The target is a DUF4178 domain-containing protein from Nitriliruptoria, possibly just one domain of it.

Target sequence: MGARLKYAKVVDRDLFLRTGGEIRPGLDNRVALLGEAPAKAASFTVRRQWYDVEGAFTESWSIQDPHGRTVYEGLDREVVGGNQELADEIDDMLFEYADSGYQLVLAVDGREVARADFEVAETQVEDRDLT

Starting minibinder sequence: GYKVEVELEGKTYYAEVSFFDEEKLDEALIELTDSETGKVRSFVKDSEGSFLEIVMKDGIPYISSLNEYEFDLMKLPVEEAKRQR

The two are predicted to dock like this:
């Protein structure tokens, strides 16, 4: 299958919007909890871009916790040729653990093709004036 | 791509920067070589300004974020490549 992933990441949605879309270390690949785990996360976005797509394929994605268990399954999307930028917003997701071992898992037509690491962190007071 | 030499905190790196769109210069692949060890690492700059490292494990790309030093380092070759254009 001729599909190539350019990037994949998770982004705190409110902080992304406040900074005008400029990403800095510690702002991407991090999800902020509203309190101590287990807790709901502030809204975040799963972002990825495919390029050199030959024809069409079904994208599947999920989030696995540090123990390899699937804790969120995204909705499948059809990806059609060329360069495709995709984003899915996640609201009200509950995370059992605050840990750096979470992974976004991406698949093409049911076959895993990439993973992106991200951290789920408890919010520091000074960093969460956007809640 | 554009071949550049950069230095951060006394250490020299060689980089090759390839832009996905030569007119926009917003997205790039960066192959960075540590001049002392010869170790090559691969990075991508996306259109939103993130720099991410790509490591191939068993044919599968694993994508991770950068620390502050790596982020500062990645800006240097991209800026130099744009200047050379």
């Amino acid at each position: 299958m001729g599909a190539r992933l350019k990037y994949a990441k998770v982004v705190d949605r409110d902080l992304f919007l406040r900074t005008g879309g400029e990403i800095r270390p510690g702002l991407d690949n991090r999800v902020a909890l509203l309190g101590e785990a287990p807790a709901k996360a502030a809204s975040f976005t799963v972002r990825r871009q495919w390029y050199d797509v030959e024809g069409a394929f079904t994208e599947s994605w999920s989030i696995q916790d540090p123990h390899g268990r699937t804790v969120y399954e995204g909705l499948d999307r059809e990806v059609v040729g060329g360069n495709q930028e995709l984003a899915d917003e996640i609201d009200d997701m509950l995370f059992e653990y605050a840990d750096s071992g979470y992974q976004l898992v991406l698949a093409v037509d049911g076959r895993e093709v990439a993973r992106a690491d991200f951290e789920v962190a408890e919010t520091q007071v000074e960093d969460r004036d956007l809640t | 791509g554009y071949k550049v030499e950069v230095e951060l905190e006394g250490k020299t790196y060689y980089a090759e920067v390839s832009f996905f769109d030569e007119e926009k210069l917003d997205e790039a692949l960066i192959e960075l070589t540590d001049s002392e060890t010869g170790k090559v690492r691969s990075f991508v700059k996306d259109s939103e300004g993130s720099f991410l490292e790509i490591v191939m494990k068993d044919g599968i790309p694993y994508i991770s974020s950068l620390n502050e030093y790596e982020f500062d380092l990645m800006k240097l070759p991209v800026e130099e490549a744009k200047r050379q254009r």

All structures and outcomes here are computed predictions, not experimental measurements.

## Design 1

E27Q + V44I + I60V scores far below the starting sequence, and no reliable bound pose emerges. Binder E27 forms a salt bridge with target K6, which neutral glutamine cannot keep. Binder I60 rests against target V113 and A114, while V44 only grazes the target. Lost charge or reduced packing could each be responsible.

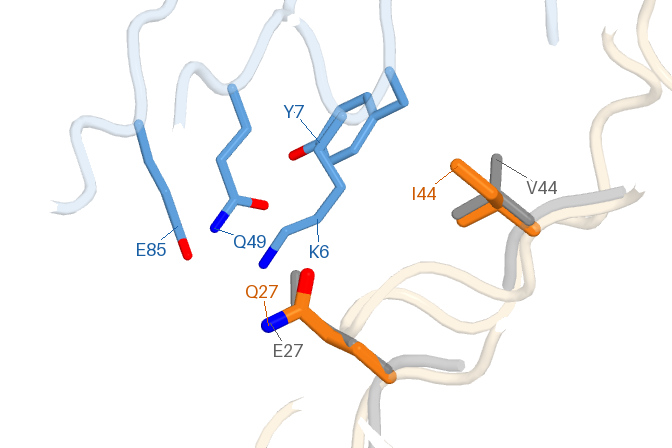
E27Q + V44I overlaid on the earlier pose near target K6, Y7, Q49 and E85, with old side chains gray, new ones orange and target residues blue. Dashes in these pictures mark polar contacts in a single prediction; the description keeps to bonds found in a majority of the models.

## Design 2

With E48K + L66I, the design ranks much worse and its placement is uncertain. Binder E48 pairs with target K9 and R47, so lysine would turn attraction into repulsion. That seems the likelier cause, since binder L66 hardly reaches target P25.

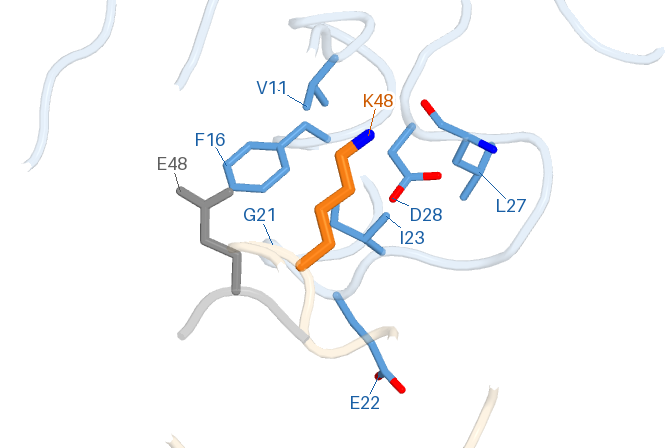
E48K overlaid on the earlier pose near target F16, I23 and D28.

## Design 3

S18T + V40E + P61M also falls far below the start, without a dependable pose. Binder S18 and V40 have no lasting target contacts. Binder P61 lies against target A114 and makes a backbone hydrogen bond with R115. These contacts do not reveal which substitution hurts.

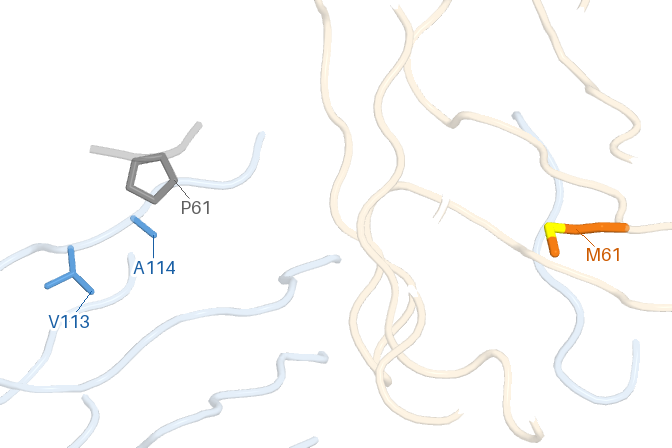
P61M overlaid on the earlier pose beside target V113 and A114.

## Design 4

I54L + P61M makes the modelled interaction much stronger and becomes the parent sequence. Binder residue 54 only brushes target K6 before and after. M61 keeps proline's contacts and adds a backbone hydrogen bond with target V113. Unlike proline, methionine has a backbone NH to donate, so the gain plausibly comes from longer strand pairing, though it is not isolated. Design 3 therefore probably suffers from its other substitutions, or from the combination.

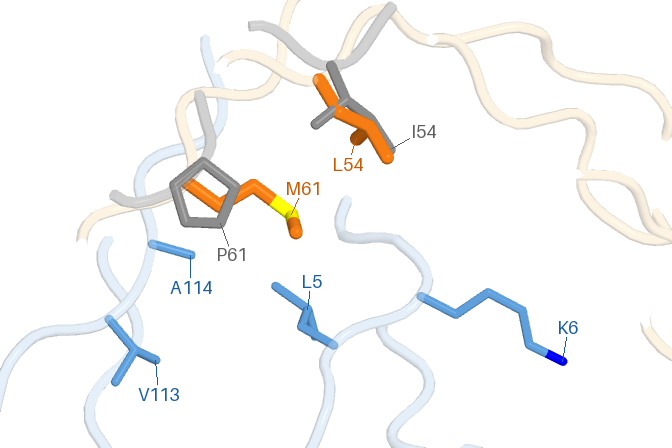
P61M + I54L with target L5, K6, V113 and A114.

## Design 5

K39E + D46V ranks far worse than the new parent, with no trustworthy pose. Binder D46, on a strand, touches target Y7 and pairs with K9, and valine cannot form that salt bridge. Binder K39 has no stable target contact, but reversing its charge could affect the binder itself. Neither can be singled out.

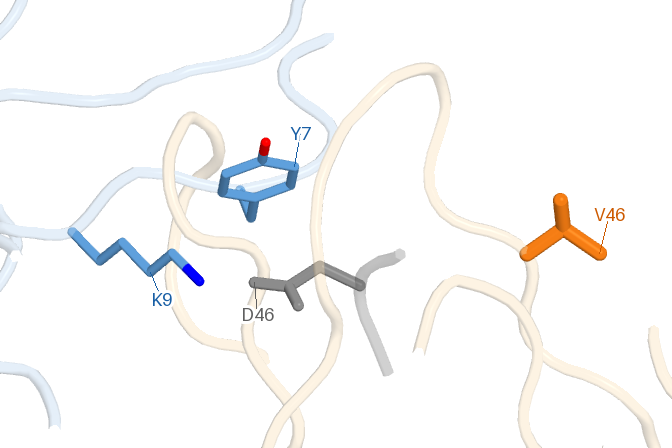
D46V overlaid on the earlier pose beside target Y7 and K9.

## Design 6

L66P + F71Y scores well below the parent, and the binder cannot be placed reliably. F71, on the binder's helix, sits against the target loop at I23, R24 and P25. Tyrosine adds a hydroxyl to be accommodated there, while proline may distort the binder loop at position 66.

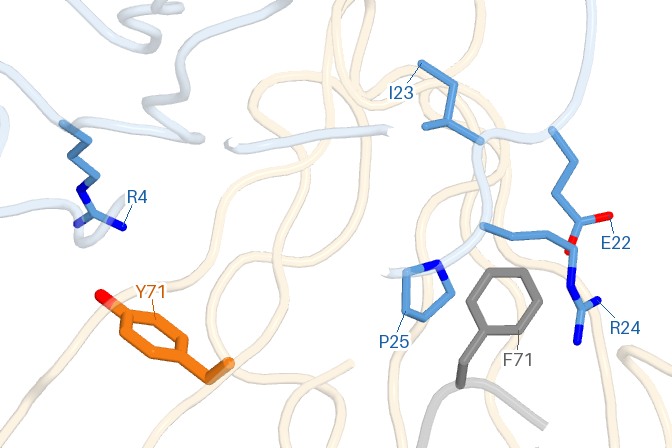
F71Y overlaid on the earlier pose near target E22, I23, R24 and P25.

## Design 7

E48D + V55E ranks better, and both substitutions enter the parent sequence. Binder D48 keeps the salt bridges with target K9 and R47, but packs against I23 instead of F16 and R47. The shorter acid may fit this basic patch more closely. Binder residue 55 stays clear of the target, although an indirect contribution is possible.

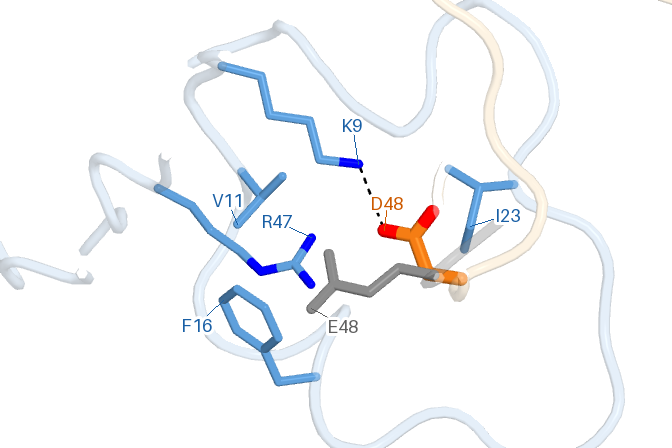
E48D with target K9, F16, I23 and R47.

## Design 8

The modelled interaction gets much weaker with F20E + E27D, and the pose shifts. Binder D27 still pairs with target K6 but lacks E27's hydrogen bond to Q49. Binder F20's packing against target K6 and Y51 gives way to a glutamate near the target's acidic D52. Trading a ring contact for repulsion is a likely cost.

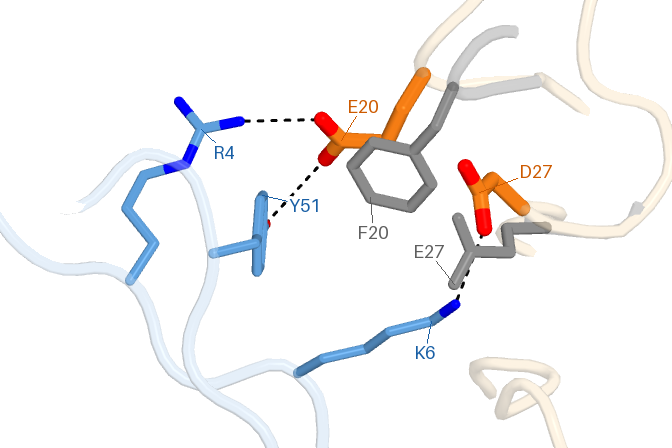
F20E + E27D near target R4, K6 and Y51, with the old binder overlaid on the new pose.

## Design 9

E36S + P77A scores about level with the parent and is not kept. Neither binder position, one in a loop and one in the helix, holds a target contact before or after.

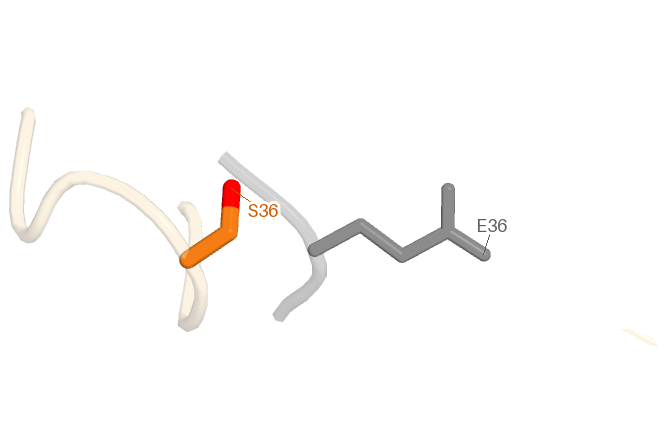
E36S, with no target residue close enough to be drawn.

## Design 10

E27R + D46S + D72E ranks much worse and yields no convincing pose. All three binder positions carry salt bridges: E27 with target K6, D46 with K9 and R47, and D72 with R24. Arginine beside target K6 is the most obvious suspect, but the effects cannot be separated.

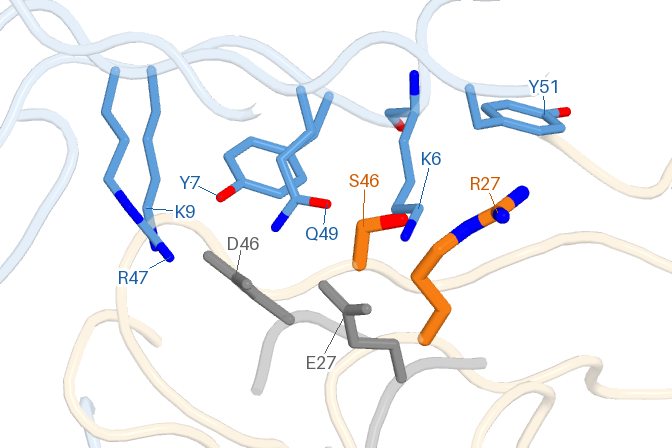
E27R + D46S overlaid on the earlier pose near target K6, Y7, K9 and R47.

## Design 11

For F20S + L52Y + L66K, the design scores far below the parent and the pose is unresolved. Serine removes the binder ring that covers target K6 and Y51. Tyrosine may crowd the space binder L52 fills against target Y7 and K9, and lysine adds positive charge toward an already basic surface.

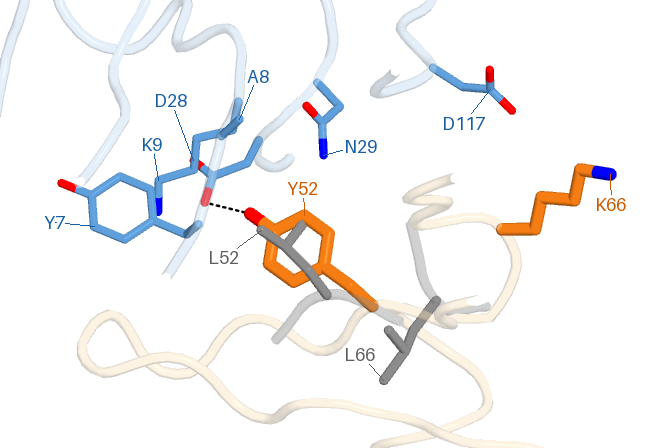
L52Y + L66K near target Y7, K9, D28 and N29.

## Design 12

Y62S + F71M greatly weakens the modelled interaction. Binder Y62 packs along target R115, which serine scarcely reaches. Binder F71 covers target E22, R24 and P25, whereas methionine only skims G26. The salt bridges from binder E68 and D72 to target R24 also vanish, suggesting that the ring at 71 helps seat the helix.

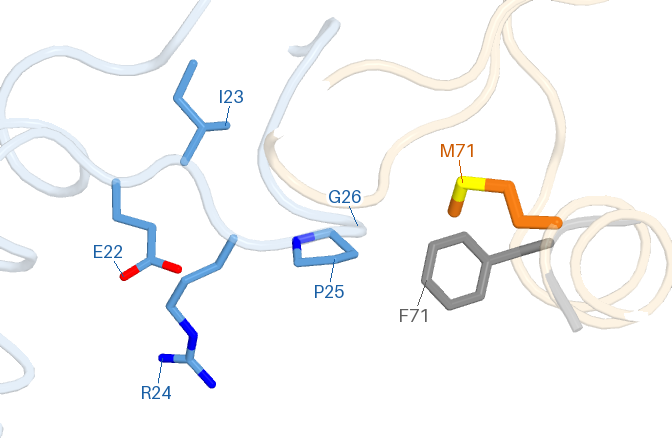
F71M beside the target loop from E22 to G26.

## Design 13

D48Y + S65G ranks far below the parent, with no dependable placement. Tyrosine cannot replace binder D48's salt bridges to target K9 and R47, and glycine cannot make binder S65's side-chain hydrogen bond to target N29. As in design 2, losing the acid at 48 accompanies a large drop.

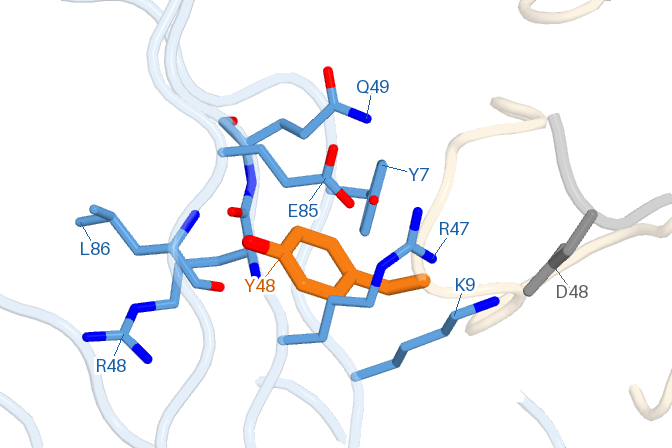
D48Y overlaid on the earlier pose near target Y7, K9 and R47.

## Design 14

L52V + M61Y scores much lower, and its pose is unreliable. Valine may be too short to match binder L52's packing on target Y7 and K9. Tyrosine retains a backbone NH at binder position 61, but may be too bulky where methionine meets target L5 and A114.

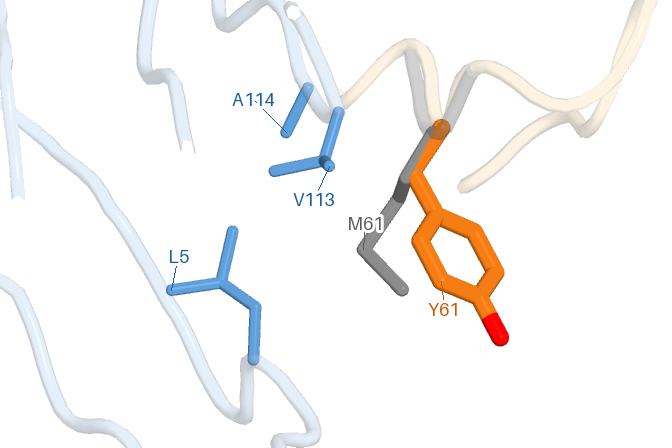
M61Y with target L5, V113 and A114.

## Design 15

E36S + D46V + P77A scores above the parent and replaces it. Binder V46 keeps the packing on target Y7 but gives up the salt bridges with K9 and R47. Elsewhere, binder G49 gains a backbone hydrogen bond to target I23 and binder K75 packs on target E22, while binder E27 loses its bond to target Q49.

Since E36S + P77A made no difference in design 9, D46V appears responsible. Valine suits a strand and an aromatic neighbour, and binder D48 still supplies an acid. The drop in design 5 may thus reflect K39E or that design's different parent.

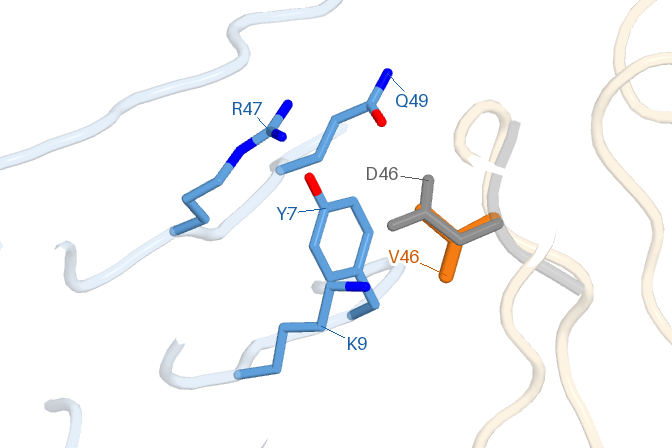
D46V with target Y7, K9, R47 and Q49.

## Design 16

S18D + F20Y + M61L leaves the ranking essentially unchanged, so the parent stays. Binder L61 preserves the backbone bonds to target V113 and R115 and packs on L5 and A114. Binder Y20 holds target K6 but loses Y51, and residue 18 remains out of contact. Similar side chains seem tolerated, although small effects could cancel.

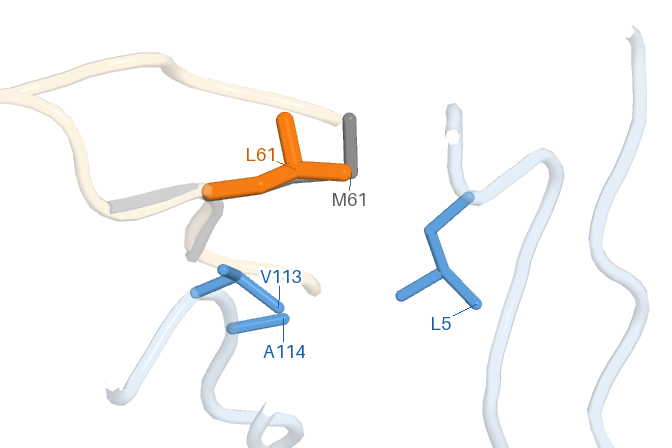
M61L with target L5, V113 and A114.

## Design 17

With E27L + I60W + S65G, the design ranks much worse and has no credible pose. The binder gives up the side chains that form a salt bridge to target K6 and a hydrogen bond to N29. Tryptophan may also overfill the site where binder I60 meets target E112, V113 and A114.

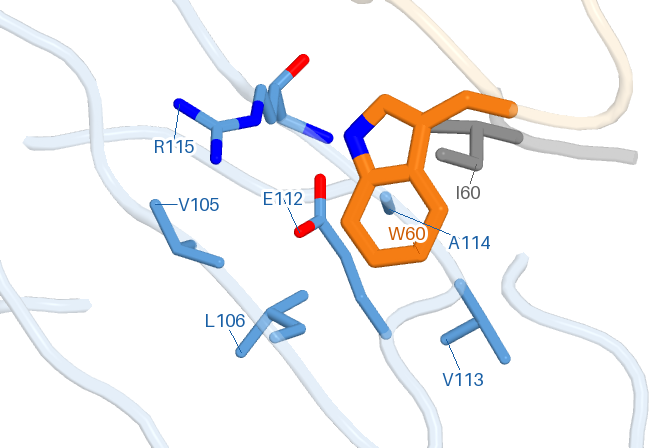
I60W overlaid on the earlier pose near target V105, E112, V113 and A114.

## Design 18

M56F + F71W ranks on a par with the parent and is not adopted. Binder W71 covers target E22 through P25 as phenylalanine does, and adds a hydrogen bond to the backbone of I23 without an overall gain. Binder residue 56 has no persistent target contact in either form.

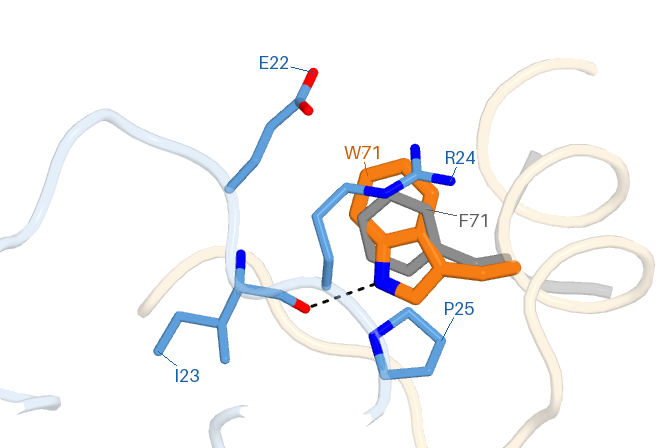
F71W with target E22, I23, R24 and P25.

## What the predictions favor

The best sequence is design 15, which ranks far better than the start and has a confidently predicted interface. It carries E36S + D46V + E48D + I54L + V55E + P61M + P77A.

Final sequence: GYKVEVELEGKTYYAEVSFFDEEKLDEALIELTDSSTGKVRSFVKVSDGSFLELEMKDGIMYISSLNEYEFDLMKLAVEEAKRQR

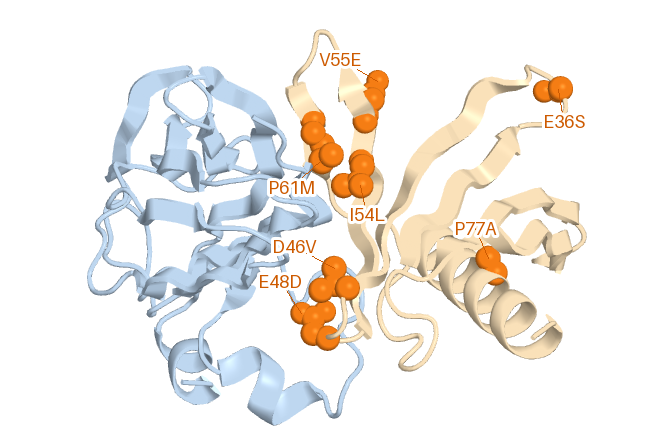
The final complex, with the target pale blue, the binder pale orange and side chains that differ from the start as orange spheres.

The predictions favor a binder strand, residues 60 to 63, paired with target V113 through D117. Methionine or leucine at 61 offers a backbone NH and moderate bulk, flanked by isoleucine at 60 and tyrosine at 62.

The target's basic patch favors acids at binder 27, facing K6, and at 48, facing K9. Hydrophobic side chains fit around them: an aromatic at binder 20, and valine at 46 and leucine at 52 against target Y7.

The target loop from E22 to P25 favors phenylalanine or tryptophan at binder 71, with acids at 68 and 72 for target R24. Binder S65 adds a hydrogen bond to target N29.

Avoid positive or neutral replacements at binder 27 and 48, loss of the rings at 20, 62 and 71, and bulky aromatics at 52, 60 and 61. These cautions are inferences, since each comes from designs with several substitutions.